Researcher: The target is a polyketide synthase from Actinomycetes: MLSAIVVNRMEPRYADRVAGLFADLDATDFPARMGTRRRELFAFDGVYLHIQDFPDSDGLAVIDEAWRDADPRFVKICADLTPIVPPYDDTCVAHEDHIAVRSYAWEQS

The starting antibody Fv is: VH: EVQLVQSGAEVKKPGSSVKVSCKASGGTFLMLNISWVRQAPGQGLEWMGGIIPIFGKTNYAQKFQGRVTITADESTSTAYMELSSLRSEDTAVYYCARSFPSRPGEIDSWGQGTLVTVSS VL: NFMLTQPHSVSESPGKTVTISCTRSSGDIRLRSVYWYQQRPGSAPTTVIYRNDKRASGVPDRFSGSIDSSSNSASLTISGLKTEDEADYYCQSSGSRIKLIVFGGGTKLTVL

Predicted starting complex, target first:
């Protein structure tokens, strides 16, 4: 299982709205079609974390395919989030810039 | 399949500007990254900048900062590159190129190219 | 920033194997994917190799890409060389946090 972690800014007042947008998406079959097994959203003092777990794939490869497929539901949520979940800072100019790099992993056997 | 169709060749005088268009057909334009790459006669490929329409973000190569403006019009699925203060060394074929925001360096489609000739 | 250095030209006979190198001047070449493009005269470039070693659709399996971390370089290898392979070849990669697309200087492949 591989996780993709997306990092952005988000004013705390938007947390419930963002959760609602993903809840509406997750009520459809889109997460199953994309391959998302689990989604978690975290907010900490204006920092937004979006964690997705993919059971059988590299998370970046799955996200690549979602952008290429451009399912109307994916397009819609990307558009809805853009004005309320802005880039982490001025150096983040593309989606790739928001994806955290795993620097360590350990798992109890 | 996505196709990128560019505007026709142009002849310009030094000091003027040129605006090249790139229409993307097929796929969802908002979800693309469009880059502009030029090639002077007998020379290599040179990246000028790009735009990701859904984010409204542009990046410009330092060499062209201040002279190049890249825009997008979602309603027509068209990206534009405008280069100002043209000089003879700006004579080149200008390409648009498509990628996706997850991997903006992964070009998978090229426009046919637009020859811009700058002469007095 | 960084540069990608390619030989200006290479040549080889039909049926033989040629390798075109692409050396990155700074930063670990493994941290950003390398892409290879073929350009015939008068035509737009077309992708041959993406993500270091994957062939684009329709590209013959005699084309292959590789990474050599010890020399900080990538290579495009064409086996069973054919006259239709005569073209200019460019490598391309990017920097770590910038959407800066950097092309190598290009290599003219001549098939004699």
């Amino acid at each position: 299982m591989l996780s993709a972690i997306v990092v952005n800014r988000m004013e705390p007042r938007y947390a419930d709205r963002v959760a609602g947008l993903f809840a509406d998406l997750d009520a459809t079959d889109f997460p199953a079609r994309m391959g998302t097994r689990r989604r978690e959203l975290f907010a900490f003092d204006g920092v937004y974390l979006h964690i997705q777990d993919f059971p059988d794939s590299d998370g970046l490869a799955v996200i690549d395919e979602a952008w290429r497929d451009a399912d109307p539901r994916f397009v819609k949520i990307c558009a809805d989030l853009t004005p309320i979940v802005p880039p982490y800072d001025d150096t983040c100019v593309a989606h790739e810039d928001h994806i955290a790099v795993r620097s360590y992993a350990w798992e109890q056997s | 399949e996505v196709q990128l169709v560019q505007s026709g060749a142009e002849v310009k005088k030094p000091g003027s500007s040129v605006k090249v268009s790139c229409k993307a057909s097929g796929g969802t334009f908002l979800m693309l990254n469009i880059s502009w790459v030029r090639q002077a006669p007998g020379q290599g490929l040179e990246w000028m900048g790009g735009i990701i329409p859904i984010f409204g973000k542009t990046n410009y190569a330092q060499k062209f900062q201040g002279r190049v403006t890249i825009t997008a019009d979602e309603s027509t699925s068209t990206a534009y590159m405008e280069l100002s203060s043209l000089r003879s060394e700006d004579t080149a074929v200008y390409y648009c190129a498509r990628s996706f925001p997850s991997r903006p360096g992964e070009i998978d489609s090229w426009g046919q190219g637009t020859l811009v000739t700058v002469s007095s | 920033n960084f540069m990608l250095t390619q030989p200006h030209s290479v040549s080889e006979s039909p049926g033989k194997t040629v390798t075109i190198s692409c050396t990155r001047s700074s930063g670990d070449i493994r941290l950003r994917s390398v892409y290879w493009y073929q350009q015939r005269p008068g035509s737009a470039p077309t992708t041959v190799i993406y993500r270091n070693d994957k062939r684009a659709s329709g590209v013959p399996d005699r084309f292959s890409g590789s990474i050599d971390s010890s020399s900080n370089s990538a290579s495009l290898t064409i086996s069973g060389l054919k006259t239709e392979d005569e073209a200019d070849y460019y490598c391309q990669s990017s920097g770590s946090r910038i959407k800066l697309i950097v092309f190598g200087g290009g290599t003219k492949l001549t098939v004699l």

Modeller: Every structure and binding effect here is computed rather than measured.

Researcher: Numbering each chain sequentially, what do heavy-chain P101->A and S102->N do?

Modeller: Predicted affinity is higher, and this design becomes the reference for comparison. A101 rests against target W67, as proline did. N102 keeps serine's hydrogen bond to target D64 and its W67 contact, and trades packing on D64 for H95. The longer amide may fit better, though neither substitution is isolated.

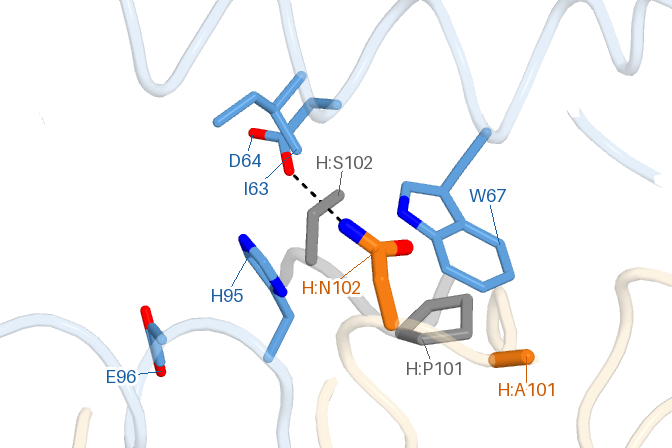
Heavy-chain P101->A and S102->N, old side chains gray and new orange, with target D64, W67 and H95 in blue. Only one of the repeated predictions is pictured each time, with dashes for its possible hydrogen bonds; the discussion ignores those that don't recur across predictions.

Researcher: What about heavy-chain F100->Y and P104->R with light-chain G95->N?

Modeller: The step is computed to be unfavorable. Y100 still lies against target R68, and light-chain position 95 has no stable contact either way. R104 gives up proline's packing on target A94 for contacts with T91, V93 and E96 and a salt bridge to D97. These gains leave the decline unexplained.

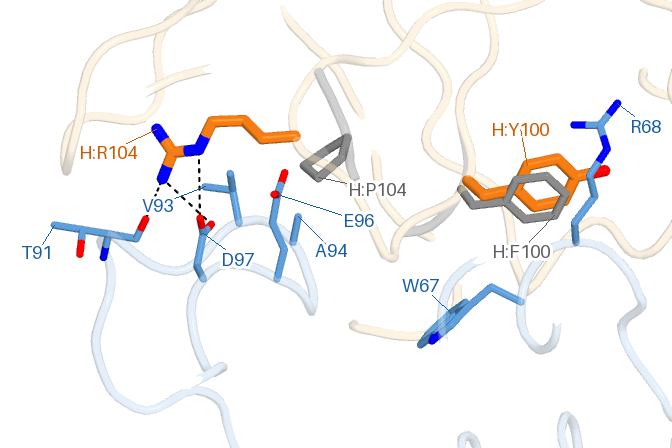
Heavy-chain P104->R and F100->Y near target R68, A94 and D97, with the old binder overlaid on the new pose.

Researcher: And heavy-chain T28->I and M31->A with light-chain G95->V?

Modeller: Predicted affinity is lower. I28 keeps the contact with target A70, and V95 stays unengaged. Methionine covered target W67, F74 and V75, whereas alanine reaches only W67, probably leaving this hydrophobic patch underfilled.

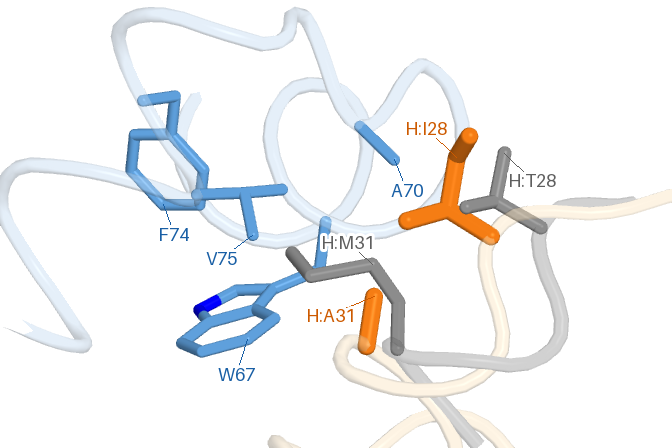
Heavy-chain M31->A and T28->I beside target W67, A70, F74 and V75.

Researcher: How do heavy-chain T28->G and F55->G fare with light-chain R51->D?

Modeller: They are computed to be unfavorable. The glycines shed most of the old side chains' packing against target A70, W67 and T82, while aspartate loses arginine's salt bridge to target D64. Any of these losses could contribute.

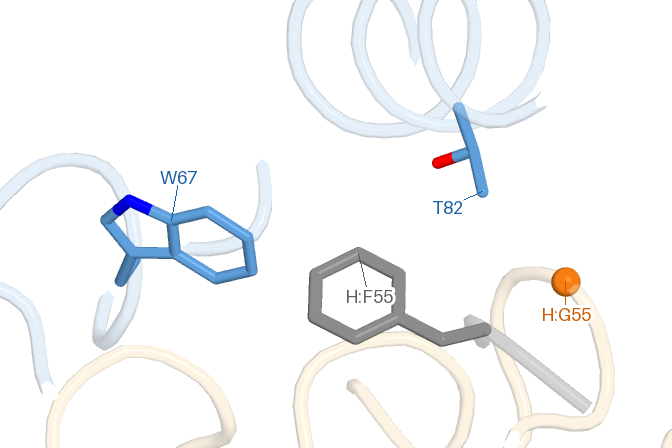
Heavy-chain F55->G with target W67 and T82.

Researcher: What follows from heavy-chain I54->L, F55->Y and F100->Y?

Modeller: Together they are computed to be favorable, and all three enter the reference. L54 adds target W67 to isoleucine's C78 and A79 contacts. Y55 keeps target T82 but leaves W67, and Y100 stays on target R68. Leucine's different branching may suit this helical surface, but its share of the gain is unknown.

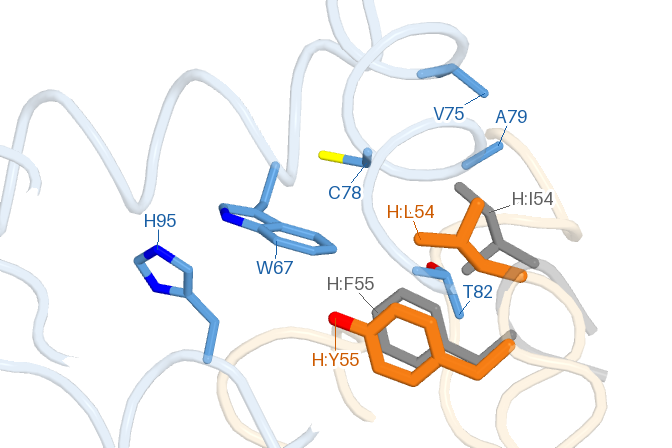
Heavy-chain I54->L and F55->Y near target W67, C78, A79 and T82.

Researcher: What of heavy-chain L32->D and R103->H?

Modeller: Predicted affinity is lower than the new reference's. Position 32 makes no lasting contact in either form. Arginine formed salt bridges with target D64 and E96, while histidine, usually neutral, offers hydrogen bonds instead. The bridge from light-chain R32 to target D97 also disappears. This acidic region seems to prefer positive charge.

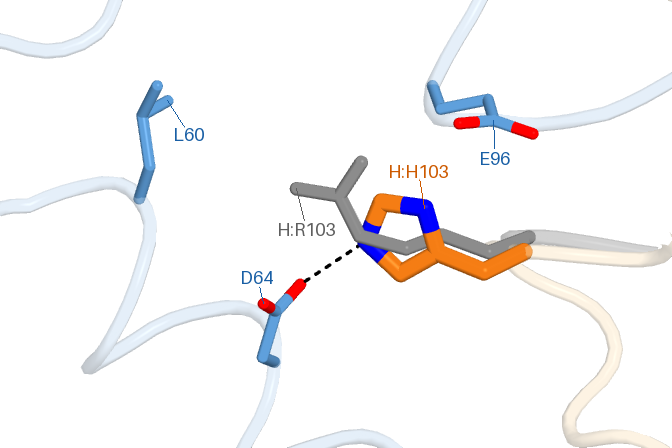
Heavy-chain R103->H with target L60, D64 and E96.

Researcher: And heavy-chain M31->F with N102->S?

Modeller: That pair is computed to be strongly unfavorable. F31 retains methionine's contacts and adds target C78. S102 still bonds to target D64, but lacks the backbone hydrogen bond that N102 makes with target E96 in the reference. Salt bridges to E96 and D97 go too, suggesting that asparagine helps position the surrounding loops.

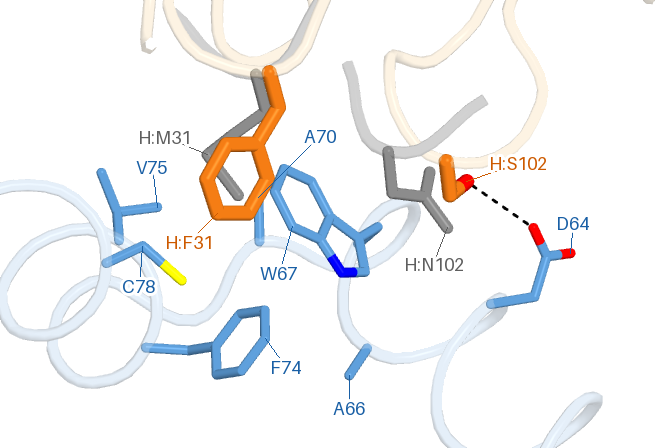
Heavy-chain M31->F and N102->S near target D64, W67, F74 and C78.

Researcher: Suppose the heavy chain takes Y100->V and N102->Y?

Modeller: Predicted affinity is much lower. V100 touches target W67 as well as R68. Y102 keeps the backbone bond and packs more widely, reaching target I63, H95 and I99, but loses the hydrogen bond to D64. Light-chain R32 again loses its salt bridge. Extra packing may be a poor replacement for these polar links.

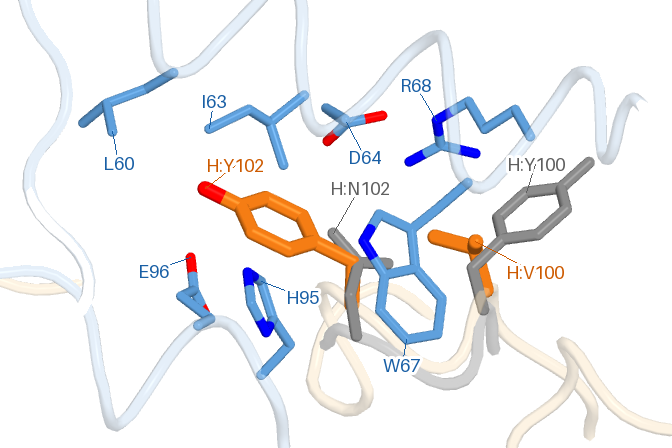
Heavy-chain N102->Y and Y100->V among target I63, D64, W67, R68 and H95.

Researcher: What about heavy-chain M31->F and R103->H with light-chain L31->S?

Modeller: The combination is computed to be unfavorable. Light-chain position 31 has no steady partner, and F31 again adds target C78. H103 replaces the salt bridges to target D64 and E96 with hydrogen bonds, so lost charge is again a plausible cause.

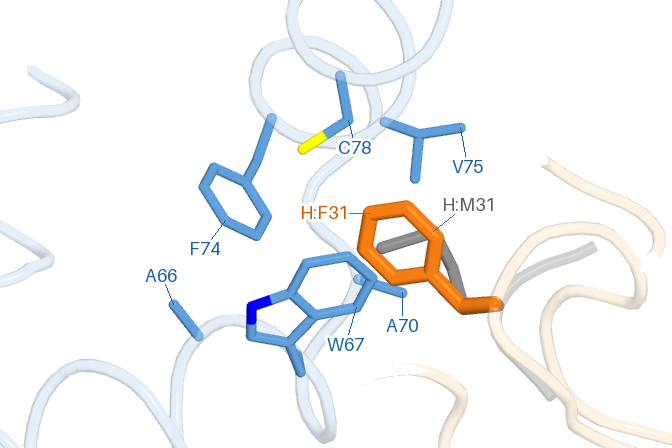
Heavy-chain M31->F against target W67, A70, F74, V75 and C78.

Researcher: How about heavy-chain N102->S and R103->K?

Modeller: They leave predicted affinity far lower. Serine loses the backbone bond to target E96, and lysine bridges to E96 but no longer to D64. The link between light-chain R32 and target D97 also breaks. This step alone cannot separate the two substitutions.

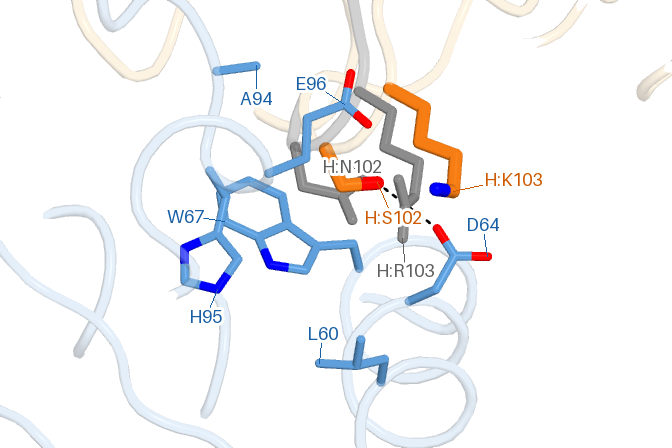
Heavy-chain N102->S and R103->K beside target D64, W67 and E96.

Researcher: And heavy-chain K57->M with light-chain R51->K?

Modeller: Predicted affinity is lower. K57 only grazed target P87, C92 and V93, and methionine makes no stable contact. K51 loses the salt bridge to target D64 yet stays near the positive R68, presumably keeping a repulsion without the compensating attraction.

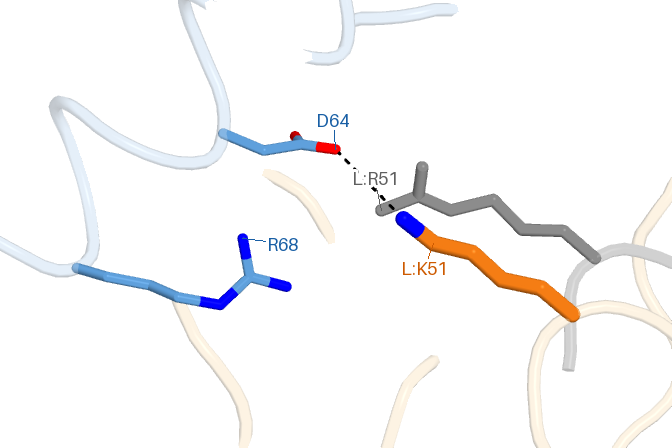
Light-chain R51->K with target D64 and R68.

Researcher: What happens with heavy-chain M31->Y and N102->V?

Modeller: This is computed to be highly unfavorable. The old residues covered the hydrophobic patch and bonded to target D64 and E96. The new complex is too uncertain to say what replaces those contacts.

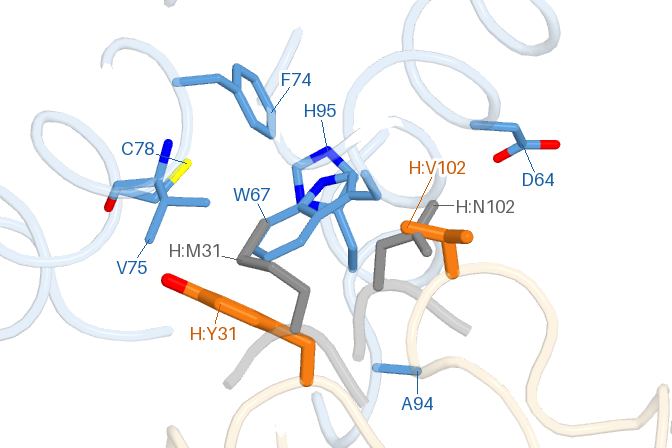
Heavy-chain N102->V and M31->Y with target D64, W67, F74 and V75.

Researcher: And heavy-chain A101->S and G105->I with light-chain R97->K?

Modeller: Predicted affinity comes out lower. S101 only brushes target W67, where alanine packed, and I105 remains as marginal to target E96 as glycine was. K97 swaps a faint contact with target D90 for packing on V93. A polar serine may suit the tryptophan less well.

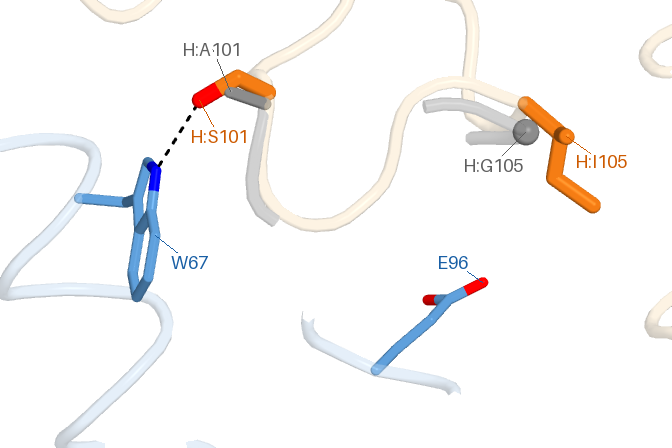
Heavy-chain A101->S and G105->I near target W67 and E96.

Researcher: What do heavy-chain I52->V and light-chain R32->N give?

Modeller: A much lower predicted affinity. Both residues at position 52 merely skim target V93. The shorter, neutral N32 loses arginine's salt bridge to target D97, which looks the likelier cause. New links from light-chain R97 to target D89 and T91 do not compensate.

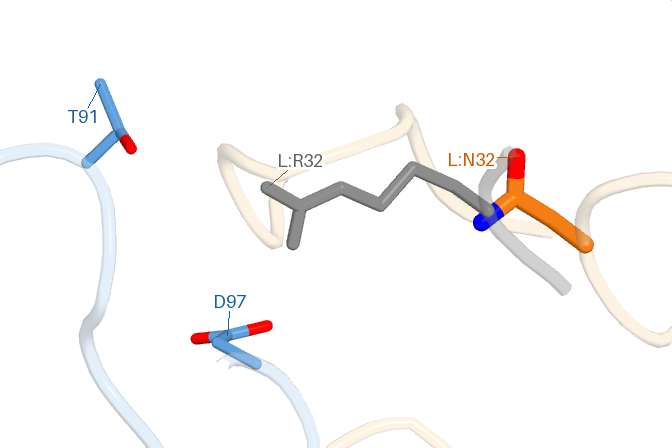
Light-chain R32->N with target T91 and D97.

Researcher: What about heavy-chain T28->S, M31->E and R103->Y?

Modeller: The set is computed to be strongly unfavorable, with no reliable placement of the antibody. New contacts cannot be read, but glutamate would plausibly suit methionine's hydrophobic patch poorly, and neutral tyrosine cannot reproduce arginine's salt bridges.

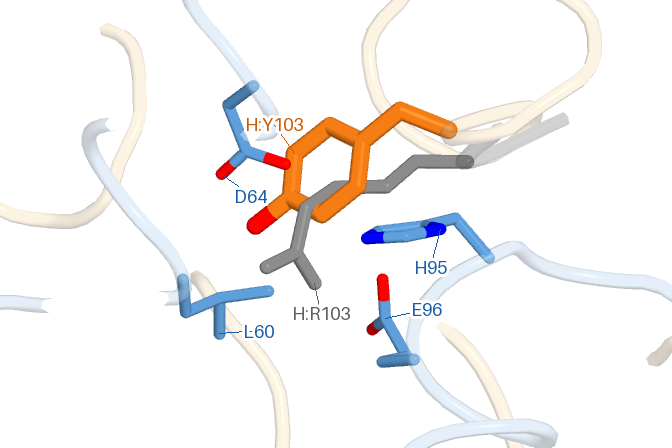
Heavy-chain R103->Y with target D64, H95 and E96.

Researcher: And heavy-chain N102->S with light-chain I98->L?

Modeller: Predicted affinity is far lower. L98 gains a contact with target T91. S102 stays on target W67 but loses the hydrogen bonds to both D64 and E96. Serine's return has accompanied a large drop each time, which points toward position 102.

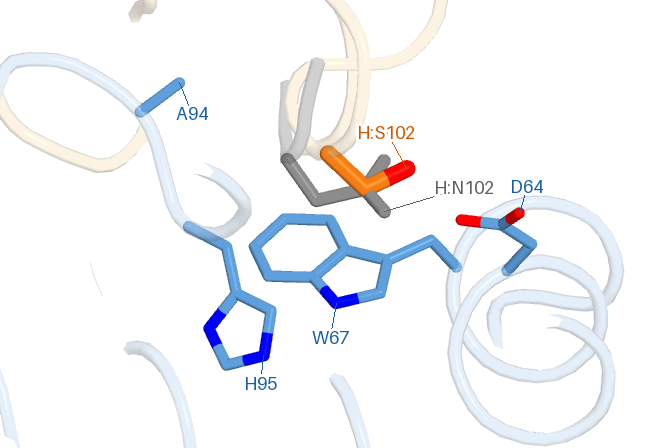
Heavy-chain N102->S beside target D64, W67, A94 and H95.

Researcher: How does heavy-chain R103->K fare with light-chain S96->Q?

Modeller: Predicted affinity is essentially unchanged, and the reference stays. Q96, like serine, hardly meets target T91. K103 packs against target D64 and E96 but bridges only to E96, while heavy-chain E106 gains a bridge to target R68. Lysine therefore seems tolerable, further implicating N102->S in their earlier pairing.

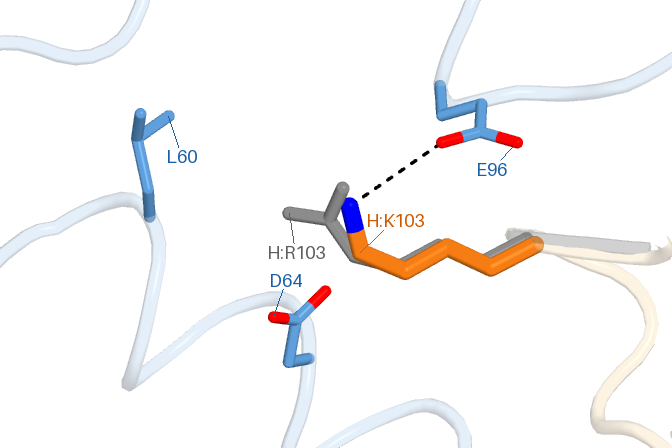
Heavy-chain R103->K near target L60, D64 and E96.

Researcher: Which design is best overall?

Modeller: The one carrying heavy-chain I54->L, F55->Y, F100->Y, P101->A and S102->N, with predicted affinity much higher than at the start: VH: EVQLVQSGAEVKKPGSSVKVSCKASGGTFLMLNISWVRQAPGQGLEWMGGIIPLYGKTNYAQKFQGRVTITADESTSTAYMELSSLRSEDTAVYYCARSYANRPGEIDSWGQGTLVTVSS VL: NFMLTQPHSVSESPGKTVTISCTRSSGDIRLRSVYWYQQRPGSAPTTVIYRNDKRASGVPDRFSGSIDSSSNSASLTISGLKTEDEADYYCQSSGSRIKLIVFGGGTKLTVL

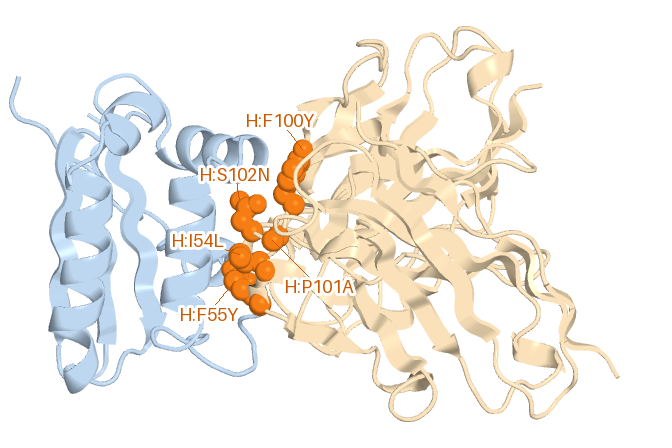
The final complex, target pale blue and binder pale orange, with side chains that differ from the start as orange spheres.

Researcher: What does this target want from a binder?

Modeller: The predictions favor nonpolar packing around target W67: flexible methionine at heavy-chain position 31, leucine at 54 and small alanine at 101, with aromatic rings at 55 and 100 against target T82 and R68. For the acidic residues, they favor heavy-chain N102 hydrogen bonding to target D64 and E96, a positive side chain at heavy-chain 103, and light-chain R32 and R51 pairing with target D97 and D64.

They disfavor replacing that asparagine, removing those charges, or trimming the hydrophobic side chains, although each lesson rests on combined substitutions. Added contacts alone do not ensure higher predicted affinity.